# Side-chain swaps in a minibinder against O-methyltransferase 3

The site on this asterid O-methyltransferase 3 poses a mixed chemical problem. Its helices display aromatic and aliphatic side chains alongside charged ones, so a binder must cover nonpolar surface without burying charges that have no partner.

Target sequence: MIKQEPSFELLEAEAHIWNQVFIYINSMSLKCVTELGIPEIIHKHGRPMTLTELVDALSGVDIAKADRVCRLMRTVVHSGFFVLEKIESSDDQGYSLTPASRL

Starting minibinder, 66 residues: DKKEFKNIREYLRDALFVLEMASSSEDEDDGPSSKQIKKFKKILRAALYSKDPKPGLSKAAKRFGF

Structure prediction before any mutation:
């Protein structure tokens, strides 16, 4: 096949590869949060849990820096395992489990 | 309401970070997941450092909420 502008078939093939990449990232991000115990931490918290509260609960873990936890949680919120909810009477937001992530 | 990521590149940076975390937490087993992680990290890096937009990436990103 001569290298030119992408054909419809090449575009669909690339899109399919990226779909597989995104599915894999969703699975790996869920694995990471589960290994850290994050679903249990949030479940026991009983309310939407802010990033600061989550980082504090993870103190003593190598990745317990706010930036690292923030990046991880953004991916699992995007994938639908967690949701970021507005906290009543505050401008803050907190993480909650979705039904898909309950054990 | 508000999107978690502004654009697909922001997501790809965080995804690469997640794969870095996953590979450092893997056992030293030379299993299929270790090889697959290395493959996907390479794909993500290529997309992040490319000057040309990837039309197939843009198409897939719409399905993922971008």
């Amino acid at each position: 096949m001569i290298k030119q502008e992408p054909s419809f078939e090449l575009l669909e093939a690339e899109a399919h590869i990226w779909n597989q990449v995104f599915i894999y990232i969703n699975s790996m991000s869920l694995k990471c949060v589960t290994e850290l115990g994050i679903p249990e931490i949030i479940h026991k918290h009983g309310r939407p849990m802010t990033l600061t509260e989550l980082v504090d609960a993870l103190s003593g873990v190598d990745i317990a820096k706010a930036d690292r936890v923030c990046r991880l949680m953004r991916t699992v919120v995007h994938s639908g395992f967690f949701v970021l909810e507005k906290i009543e009477s505050s401008d803050d937001q907190g993480y909650s489990l979705t039904p898909a992530s309950r054990l | 309401d508000k999107k978690e990521f502004k654009n697909i590149r922001e997501y790809l940076r965080d995804a690469l970070f997640v794969l870095e975390m996953a590979s450092s937490s893997e056992d030293e087993d030379d299993g299929p997941s270790s090889k697959q992680i290395k493959k996907f990290k390479k794909i993500l890096r290529a997309a992040l450092y490319s000057k040309d937009p990837k039309p197939g990436l843009s198409k897939a990103a719409k399905r993922f909420g971008f």

All structures and outcomes here come from comparing computed models, and none is measured.

## 1. Candidate F5Y/D14Q/V18Q/A60L

F5Y/D14Q/V18Q/A60L is predicted to be severely damaging relative to the starting design. The binder can no longer be placed reliably. Originally, its Asp14 forms salt bridges with target Arg71 and Arg74, and its Val18 rests against target Met28, Ser29 and Thr75. Glutamines at these helix 1 positions remove a charge and a compact nonpolar group, though any of the four swaps could be responsible.

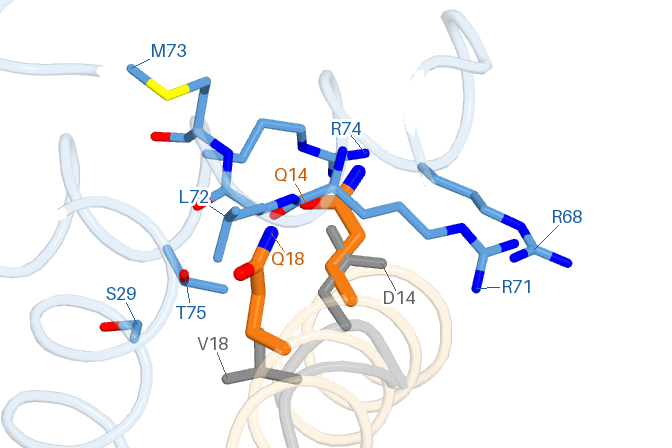
V18Q and D14Q are overlaid on the earlier pose near target Ser29, Arg71, Arg74 and Thr75, with old side chains gray, new ones orange and target residues blue. Throughout, dashed lines are the polar contacts of just the one model drawn; the text goes by what most predictions agree on, which may be fewer bonds.

## 2. Candidate I43F/G56P/R63G/F64M

I43F/G56P/R63G/F64M is predicted to be damaging. Binder Phe43 adds contact with target Ile17, but in helix 3, Pro56 and Met64 lack their predecessors' backbone hydrogen bonds to target Glu14 and His78, and Gly63 gives up a light touch on target Asn19. Proline and glycine may also destabilize that helix.

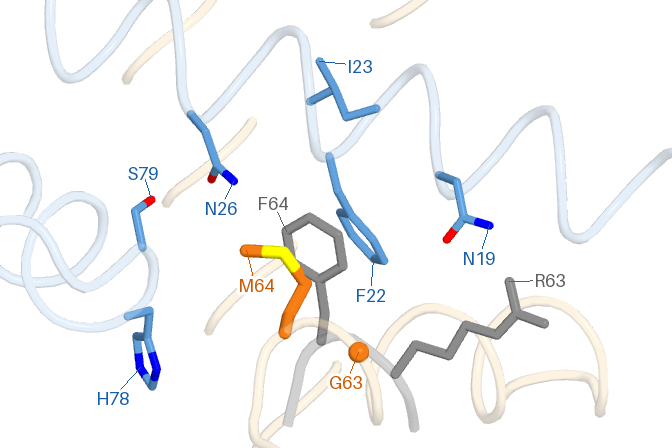
F64M and R63G are shown with target Asn19, Phe22, Asn26 and His78.

## 3. Candidate F17V/S24E

F17V/S24E is predicted to be advantageous, and both helix 1 swaps are carried forward. Binder Val17 still meets target Arg68 and Arg71, as phenylalanine did. Binder Ser24 had no consistent partner, whereas Glu24 forms a salt bridge with Arg68. This pairing plausibly supplies the gain, although the swaps are not tested separately.

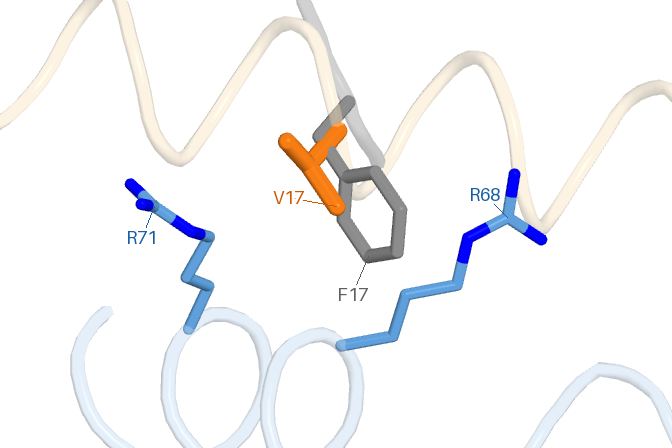
F17V is shown beside target Arg68 and Arg71.

## 4. Candidate E10H/Y11L/F40Q

Against the new best design so far, E10H/Y11L/F40Q is predicted to be damaging. Binder position 10 loses its salt bridge to target Arg74. Binder Leu11 keeps target Phe22 but no longer reaches Ile25, and binder Gln40 keeps target Tyr24 but not Val21. Thinner coverage of this nonpolar patch may contribute.

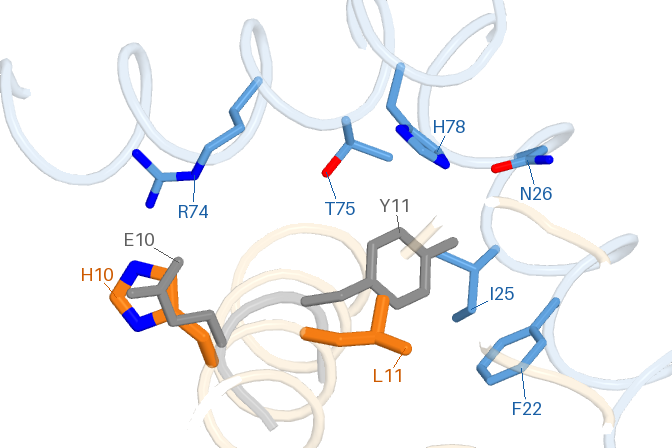
Y11L and E10H appear with target Phe22, Ile25, Arg74 and His78.

## 5. Candidate E26L/P55F/F66V

E26L/P55F/F66V is predicted to be damaging. Binder Leu26 cannot reproduce glutamate's salt bridge with target Lys31. Binder Phe55 only grazes target Glu14, where proline lay against Leu11, and the binder's last residue moves from target His78 to Gln20. Binder helix 2 also loses contacts with target Trp18, so the cost may be widely spread.

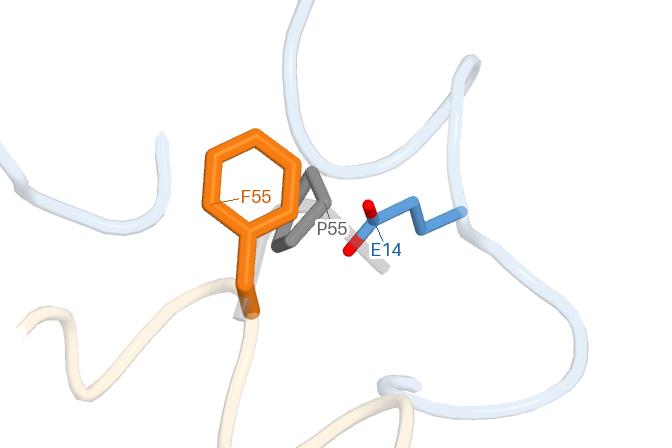
P55F is shown near target Glu14, with the old binder overlaid on the new pose.

## 6. Candidate S25M/K38R/P55R/S58I

S25M/K38R/P55R/S58I is predicted to be advantageous and becomes the best design so far. In helix 1, Ser25's hydrogen bond to target Glu35 gives way to a methionine nestled among target Cys32, Glu35, Leu36 and Ile63. In helix 3, Ile58 reaches target Glu14 and Ile17, where serine had no lasting contact. Neither new arginine engages the target steadily. Added nonpolar packing is a likely explanation, but the pose also shifts, drawing binder Phe5 off target Arg74 and Thr75.

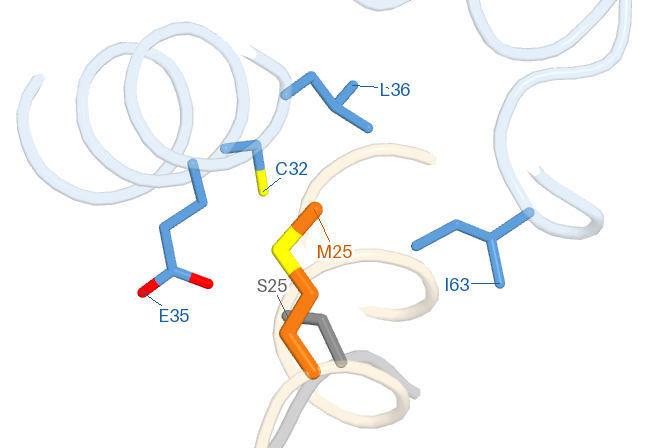
S25M is shown among target Cys32, Glu35, Leu36 and Ile63.

## 7. Candidate V18N/E20W/M21D/M25E

V18N/E20W/M21D/M25E is predicted to be highly damaging. No dependable pose emerges. Binder Glu20 was peripheral, but Val18, Met21 and Met25 together covered a target surface that includes Met28, Leu36, Ile63 and Leu72. Polar replacements are costly to withdraw from water and probably suit that surface poorly.

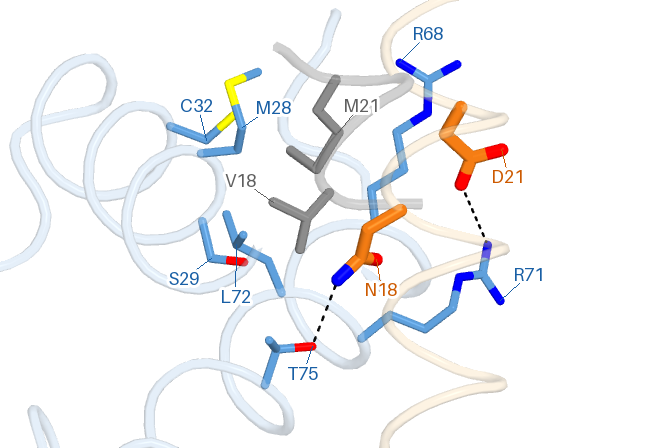
V18N and M21D appear with target Met28, Ser29, Arg68 and Leu72.

## 8. Candidate D14N/V18T/I58A

D14N/V18T/I58A is predicted to be tolerated, with essentially no change, and is not adopted. Binder Asn14 trades the salt bridges for a hydrogen bond to target Arg71, while binder Glu10 pairs with Arg71 and Arg74, perhaps compensating. Binder Thr18, branched like valine, retains target Met28, Ser29 and Leu72, which suggests that shape matters here. Binder Ala58 keeps target Glu14 but loses Ile17.

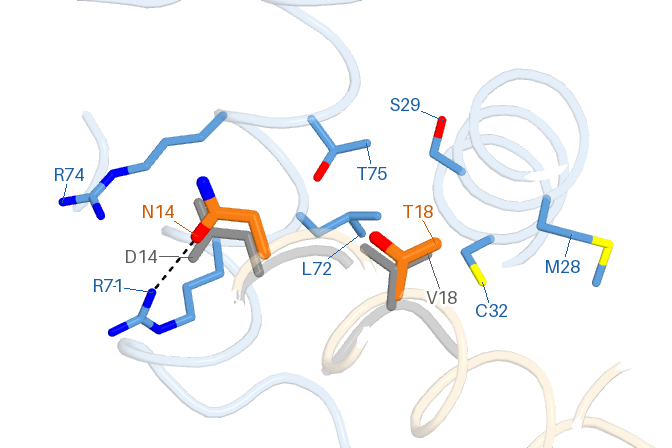
V18T and D14N are shown with target Met28, Ser29, Arg71, Leu72 and Arg74.

## 9. Candidate R13E/F40A/L57A

R13E/F40A/L57A is predicted to be damaging. Binder Ala40 in helix 2 and Ala57 in helix 3 stay on target Tyr24 and Trp18, respectively, but both lose Val21. Binder position 13 merely brushes target Arg71 before and after its charge reversal. These contacts alone do not identify the costly swap.

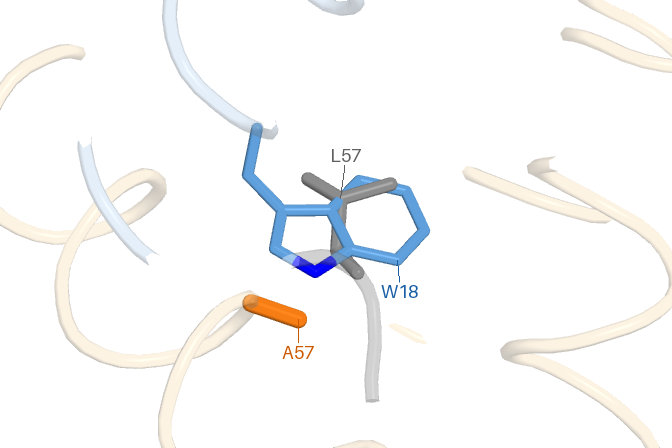
L57A is shown beside target Trp18, with the old binder overlaid on the new pose.

## 10. Candidate F40A/L57A/G65N

F40A/L57A/G65N is predicted to be advantageous, and all three swaps are kept. The alanines again hold target Tyr24 and Trp18 while releasing Val21, and loop position 65 has no stable target contact as either residue. Smaller side chains may let neighbors settle closer: binder Leu44 gains target Ile25, binder Ile58 gains Trp18, and binder Phe66 gains Tyr24. The contrast with candidate 9 points to harm from R13E, benefit from G65N, or both.

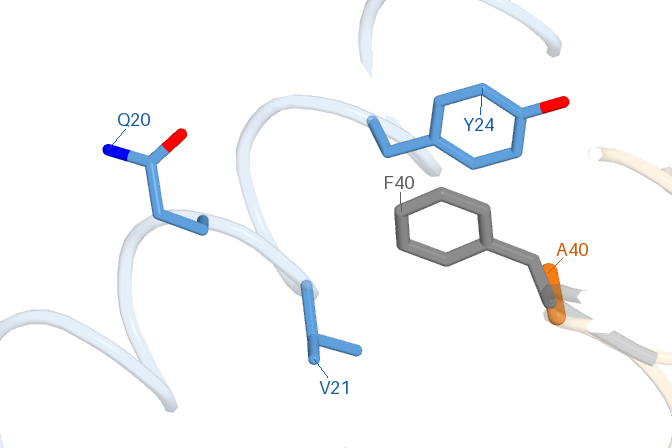
F40A appears with target Gln20, Val21 and Tyr24.

## 11. Candidate K3A/R13K/M25K/K54R

Compared with this updated design, K3A/R13K/M25K/K54R is predicted to be strongly damaging. Binder Lys25 retains only target Ile63, giving up methionine's contacts with Cys32, Glu35 and Leu36. Contacts at the other swapped positions are unchanged, so a charge in this largely nonpolar pocket is the leading suspect.

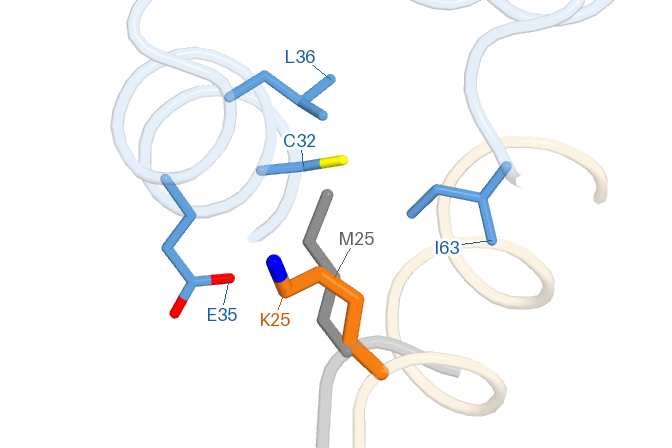
M25K is shown with target Cys32, Glu35, Leu36 and Ile63.

## 12. Candidate S33E/Q36R

S33E/Q36R is predicted to be tolerated but neutral, leaving the best design so far in place. In binder helix 2, Arg36 lies against target Tyr24 as glutamine did. Binder Glu33 skims Tyr24, like serine, and approaches target Lys31 without forming a salt bridge.

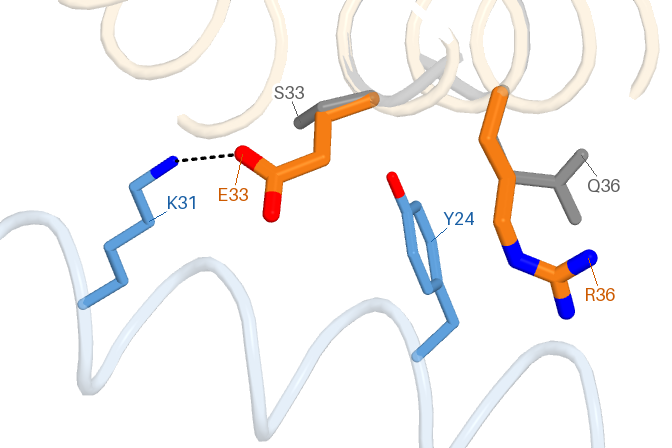
S33E and Q36R appear beside target Tyr24 and Lys31.

## 13. Candidate E26L/A40D

E26L/A40D is predicted to be severely damaging. Binder Leu26 forfeits the salt bridge to target Lys31, as in candidate 5. Binder Asp40 adds a hydrogen bond to alanine's contact with target Tyr24, but binder Gln36 loses its packing there and Ile37 its backbone hydrogen bond. Both the missing ion pair and a carboxylate beside the ring may be costly.

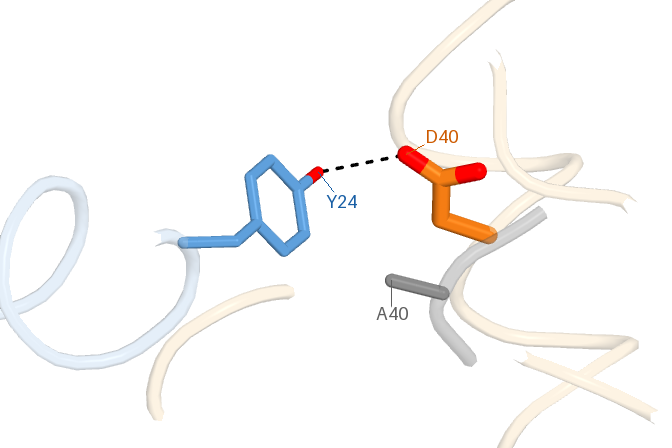
A40D is shown next to target Tyr24.

## 14. Candidate Q36R/K59R

Q36R/K59R is predicted to be tolerated, making no appreciable difference, and is not carried forward. Binder Arg36 again preserves glutamine's contact with target Tyr24, probably because both offer a flexible stretch of methylene groups. Binder position 59 has no regular partner as lysine or arginine.

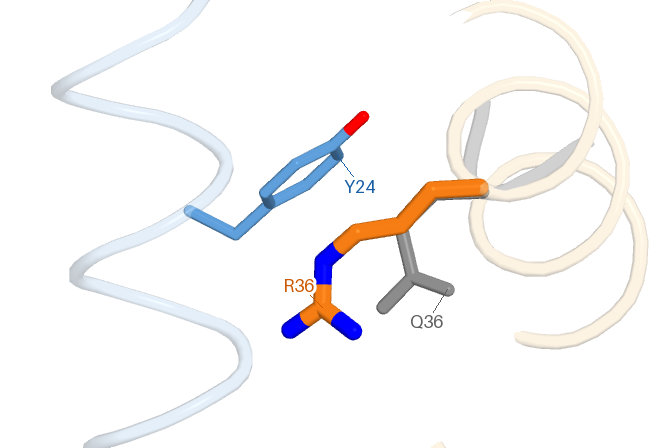
Q36R is shown beside target Tyr24.

## 15. Candidate Q36Y/I37F

Q36Y/I37F is predicted to be highly damaging. Binder Tyr36 still lies on target Tyr24. Binder Phe37, however, only grazes that residue, losing isoleucine's backbone hydrogen bond to it and its packing against target Met28. The two rings may be too bulky for helix 2 to sit closely, and distant contacts with target Ile17, Trp18 and Val21 are lost too.

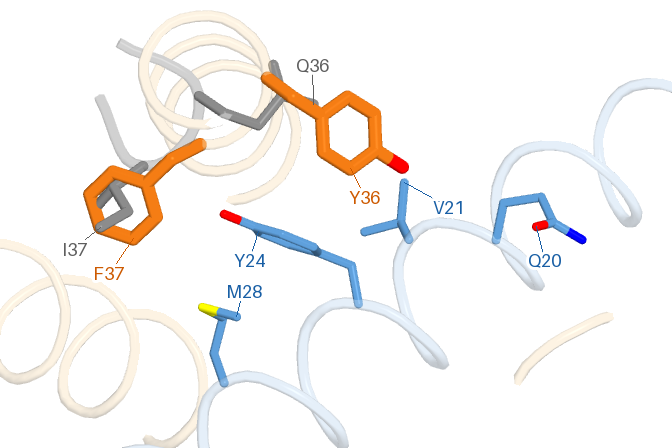
I37F and Q36Y appear with target Gln20, Val21, Tyr24 and Met28.

## 16. Candidate K3E/R13E/Q36R

K3E/R13E/Q36R is predicted to be damaging. Binder Arg36 keeps target Tyr24 and was tolerated twice, which implicates the charge reversals in helix 1. Direct contacts explain little: binder position 3 has no steady partner, and position 13 loses only a faint touch on target Arg71. R13E is also present in candidate 9, though never tested alone.

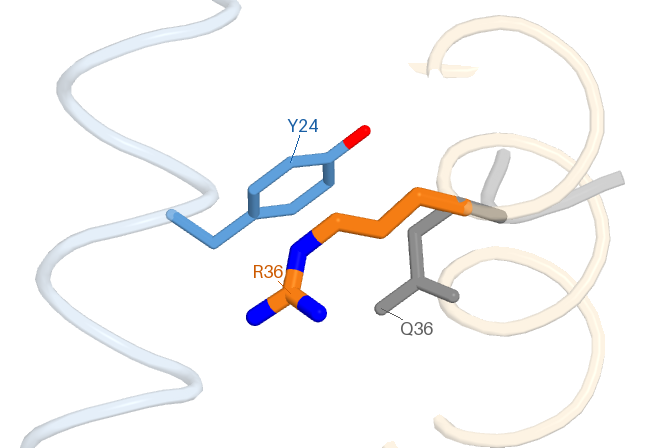
Q36R is drawn with target Tyr24.

## 17. Candidate S33A/R55Y/K62R/F66P

S33A/R55Y/K62R/F66P is predicted to be strongly damaging. Binder position 33 stays marginal, but Tyr55 loses the salt bridge that Arg55 by now makes with target Glu14. Binder Arg62 drops lysine's contact with target Ile17, and binder Pro66 leaves target Val21 and Tyr24, which phenylalanine covered. Together these losses probably loosen helix 3 and the tail.

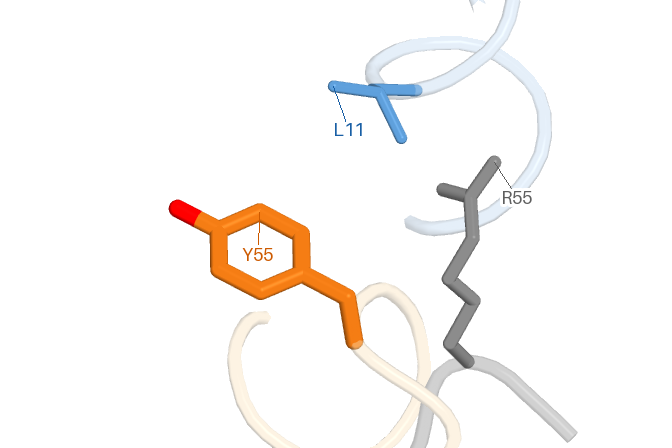
R55Y is shown near target Leu11, with the old binder overlaid on the new pose.

## 18. Candidate V18D/E24I/L44F

V18D/E24I/L44F is predicted to be severely damaging. The binder's placement is too uncertain to read new contacts. The swaps put a charge where binder Val18 met target Ser29, Leu72 and Thr75, remove the acid paired with target Arg68, and enlarge the residue facing target Ile25. Each is a plausible cause.

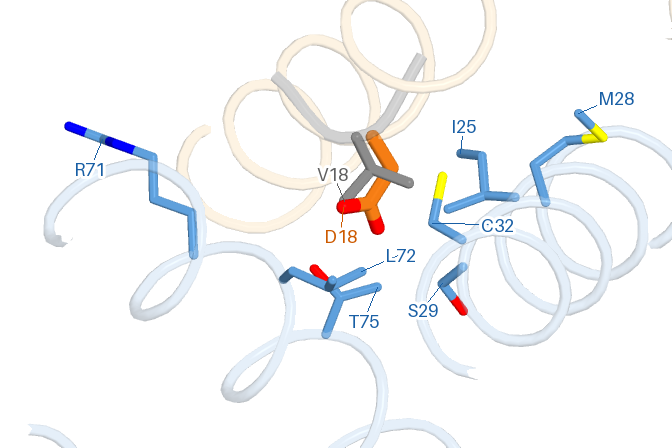
V18D is overlaid on the earlier pose near target Ser29, Leu72 and Thr75.

## 19. Candidate L12W/E24M/K54W

L12W/E24M/K54W is predicted to be highly damaging. Binder Trp12 reaches target Val21, Phe22 and Ile25, where leucine only brushed Trp18, and binder position 54 stays on Trp18. Binder Met24 touches target Ile63 and Arg68 but cannot form glutamate's salt bridge. The added nonpolar contact may fail to repay that loss, or the tryptophans may carry their own cost.

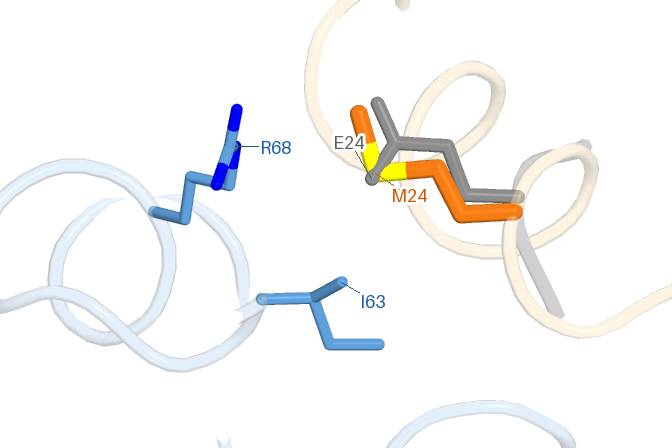
E24M is shown with target Ile63 and Arg68.

## What the predictions favor

The best design overall is candidate 10, which carries F17V/S24E/S25M/K38R/F40A/P55R/L57A/S58I/G65N. It is predicted to be far better than the start, and its interface is modelled with confidence.

Final sequence: DKKEFKNIREYLRDALVVLEMASEMEDEDDGPSSKQIRKAKKILRAALYSKDPKRGAIKAAKRFNF

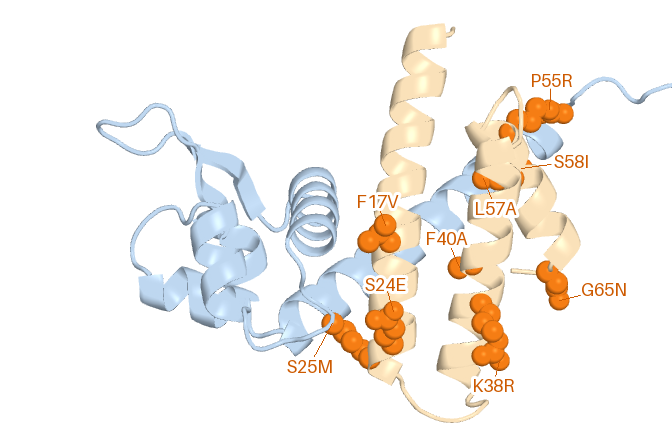
The final complex shows the target in pale blue and the binder in pale orange, with side chains that differ from the start as orange spheres.

Because the swaps come in groups, preferences at single positions remain inferences. On binder helix 1, the predictions favor a mostly nonpolar face: Tyr11 against target Phe22 and Ile25, a compact branched residue at 18 against target Leu72, and methionine at 25 beside target Cys32, Leu36 and Ile63. Acids border this face, with binder Glu24 pairing with target Arg68, binder Glu26 with Lys31, and binder Asp14 with Arg71 and Arg74. Asparagine at 14 and threonine at 18 are tolerated together.

Around target Trp18 and Tyr24, the favored binder has isoleucine at 37 and 58, glutamine or arginine at 36, and phenylalanine at 66. Alanine suffices at 40 and 57 alongside Asn65, and binder Arg55 supplies a partner for target Glu14.

The predictions disfavor combinations that put glutamine, asparagine or aspartate at binder position 18, a charge at 25, aspartate at 40, glutamate at 13, or aromatic rings at both 36 and 37. They also favor keeping the glutamates at 24 and 26 over trading them for nonpolar side chains.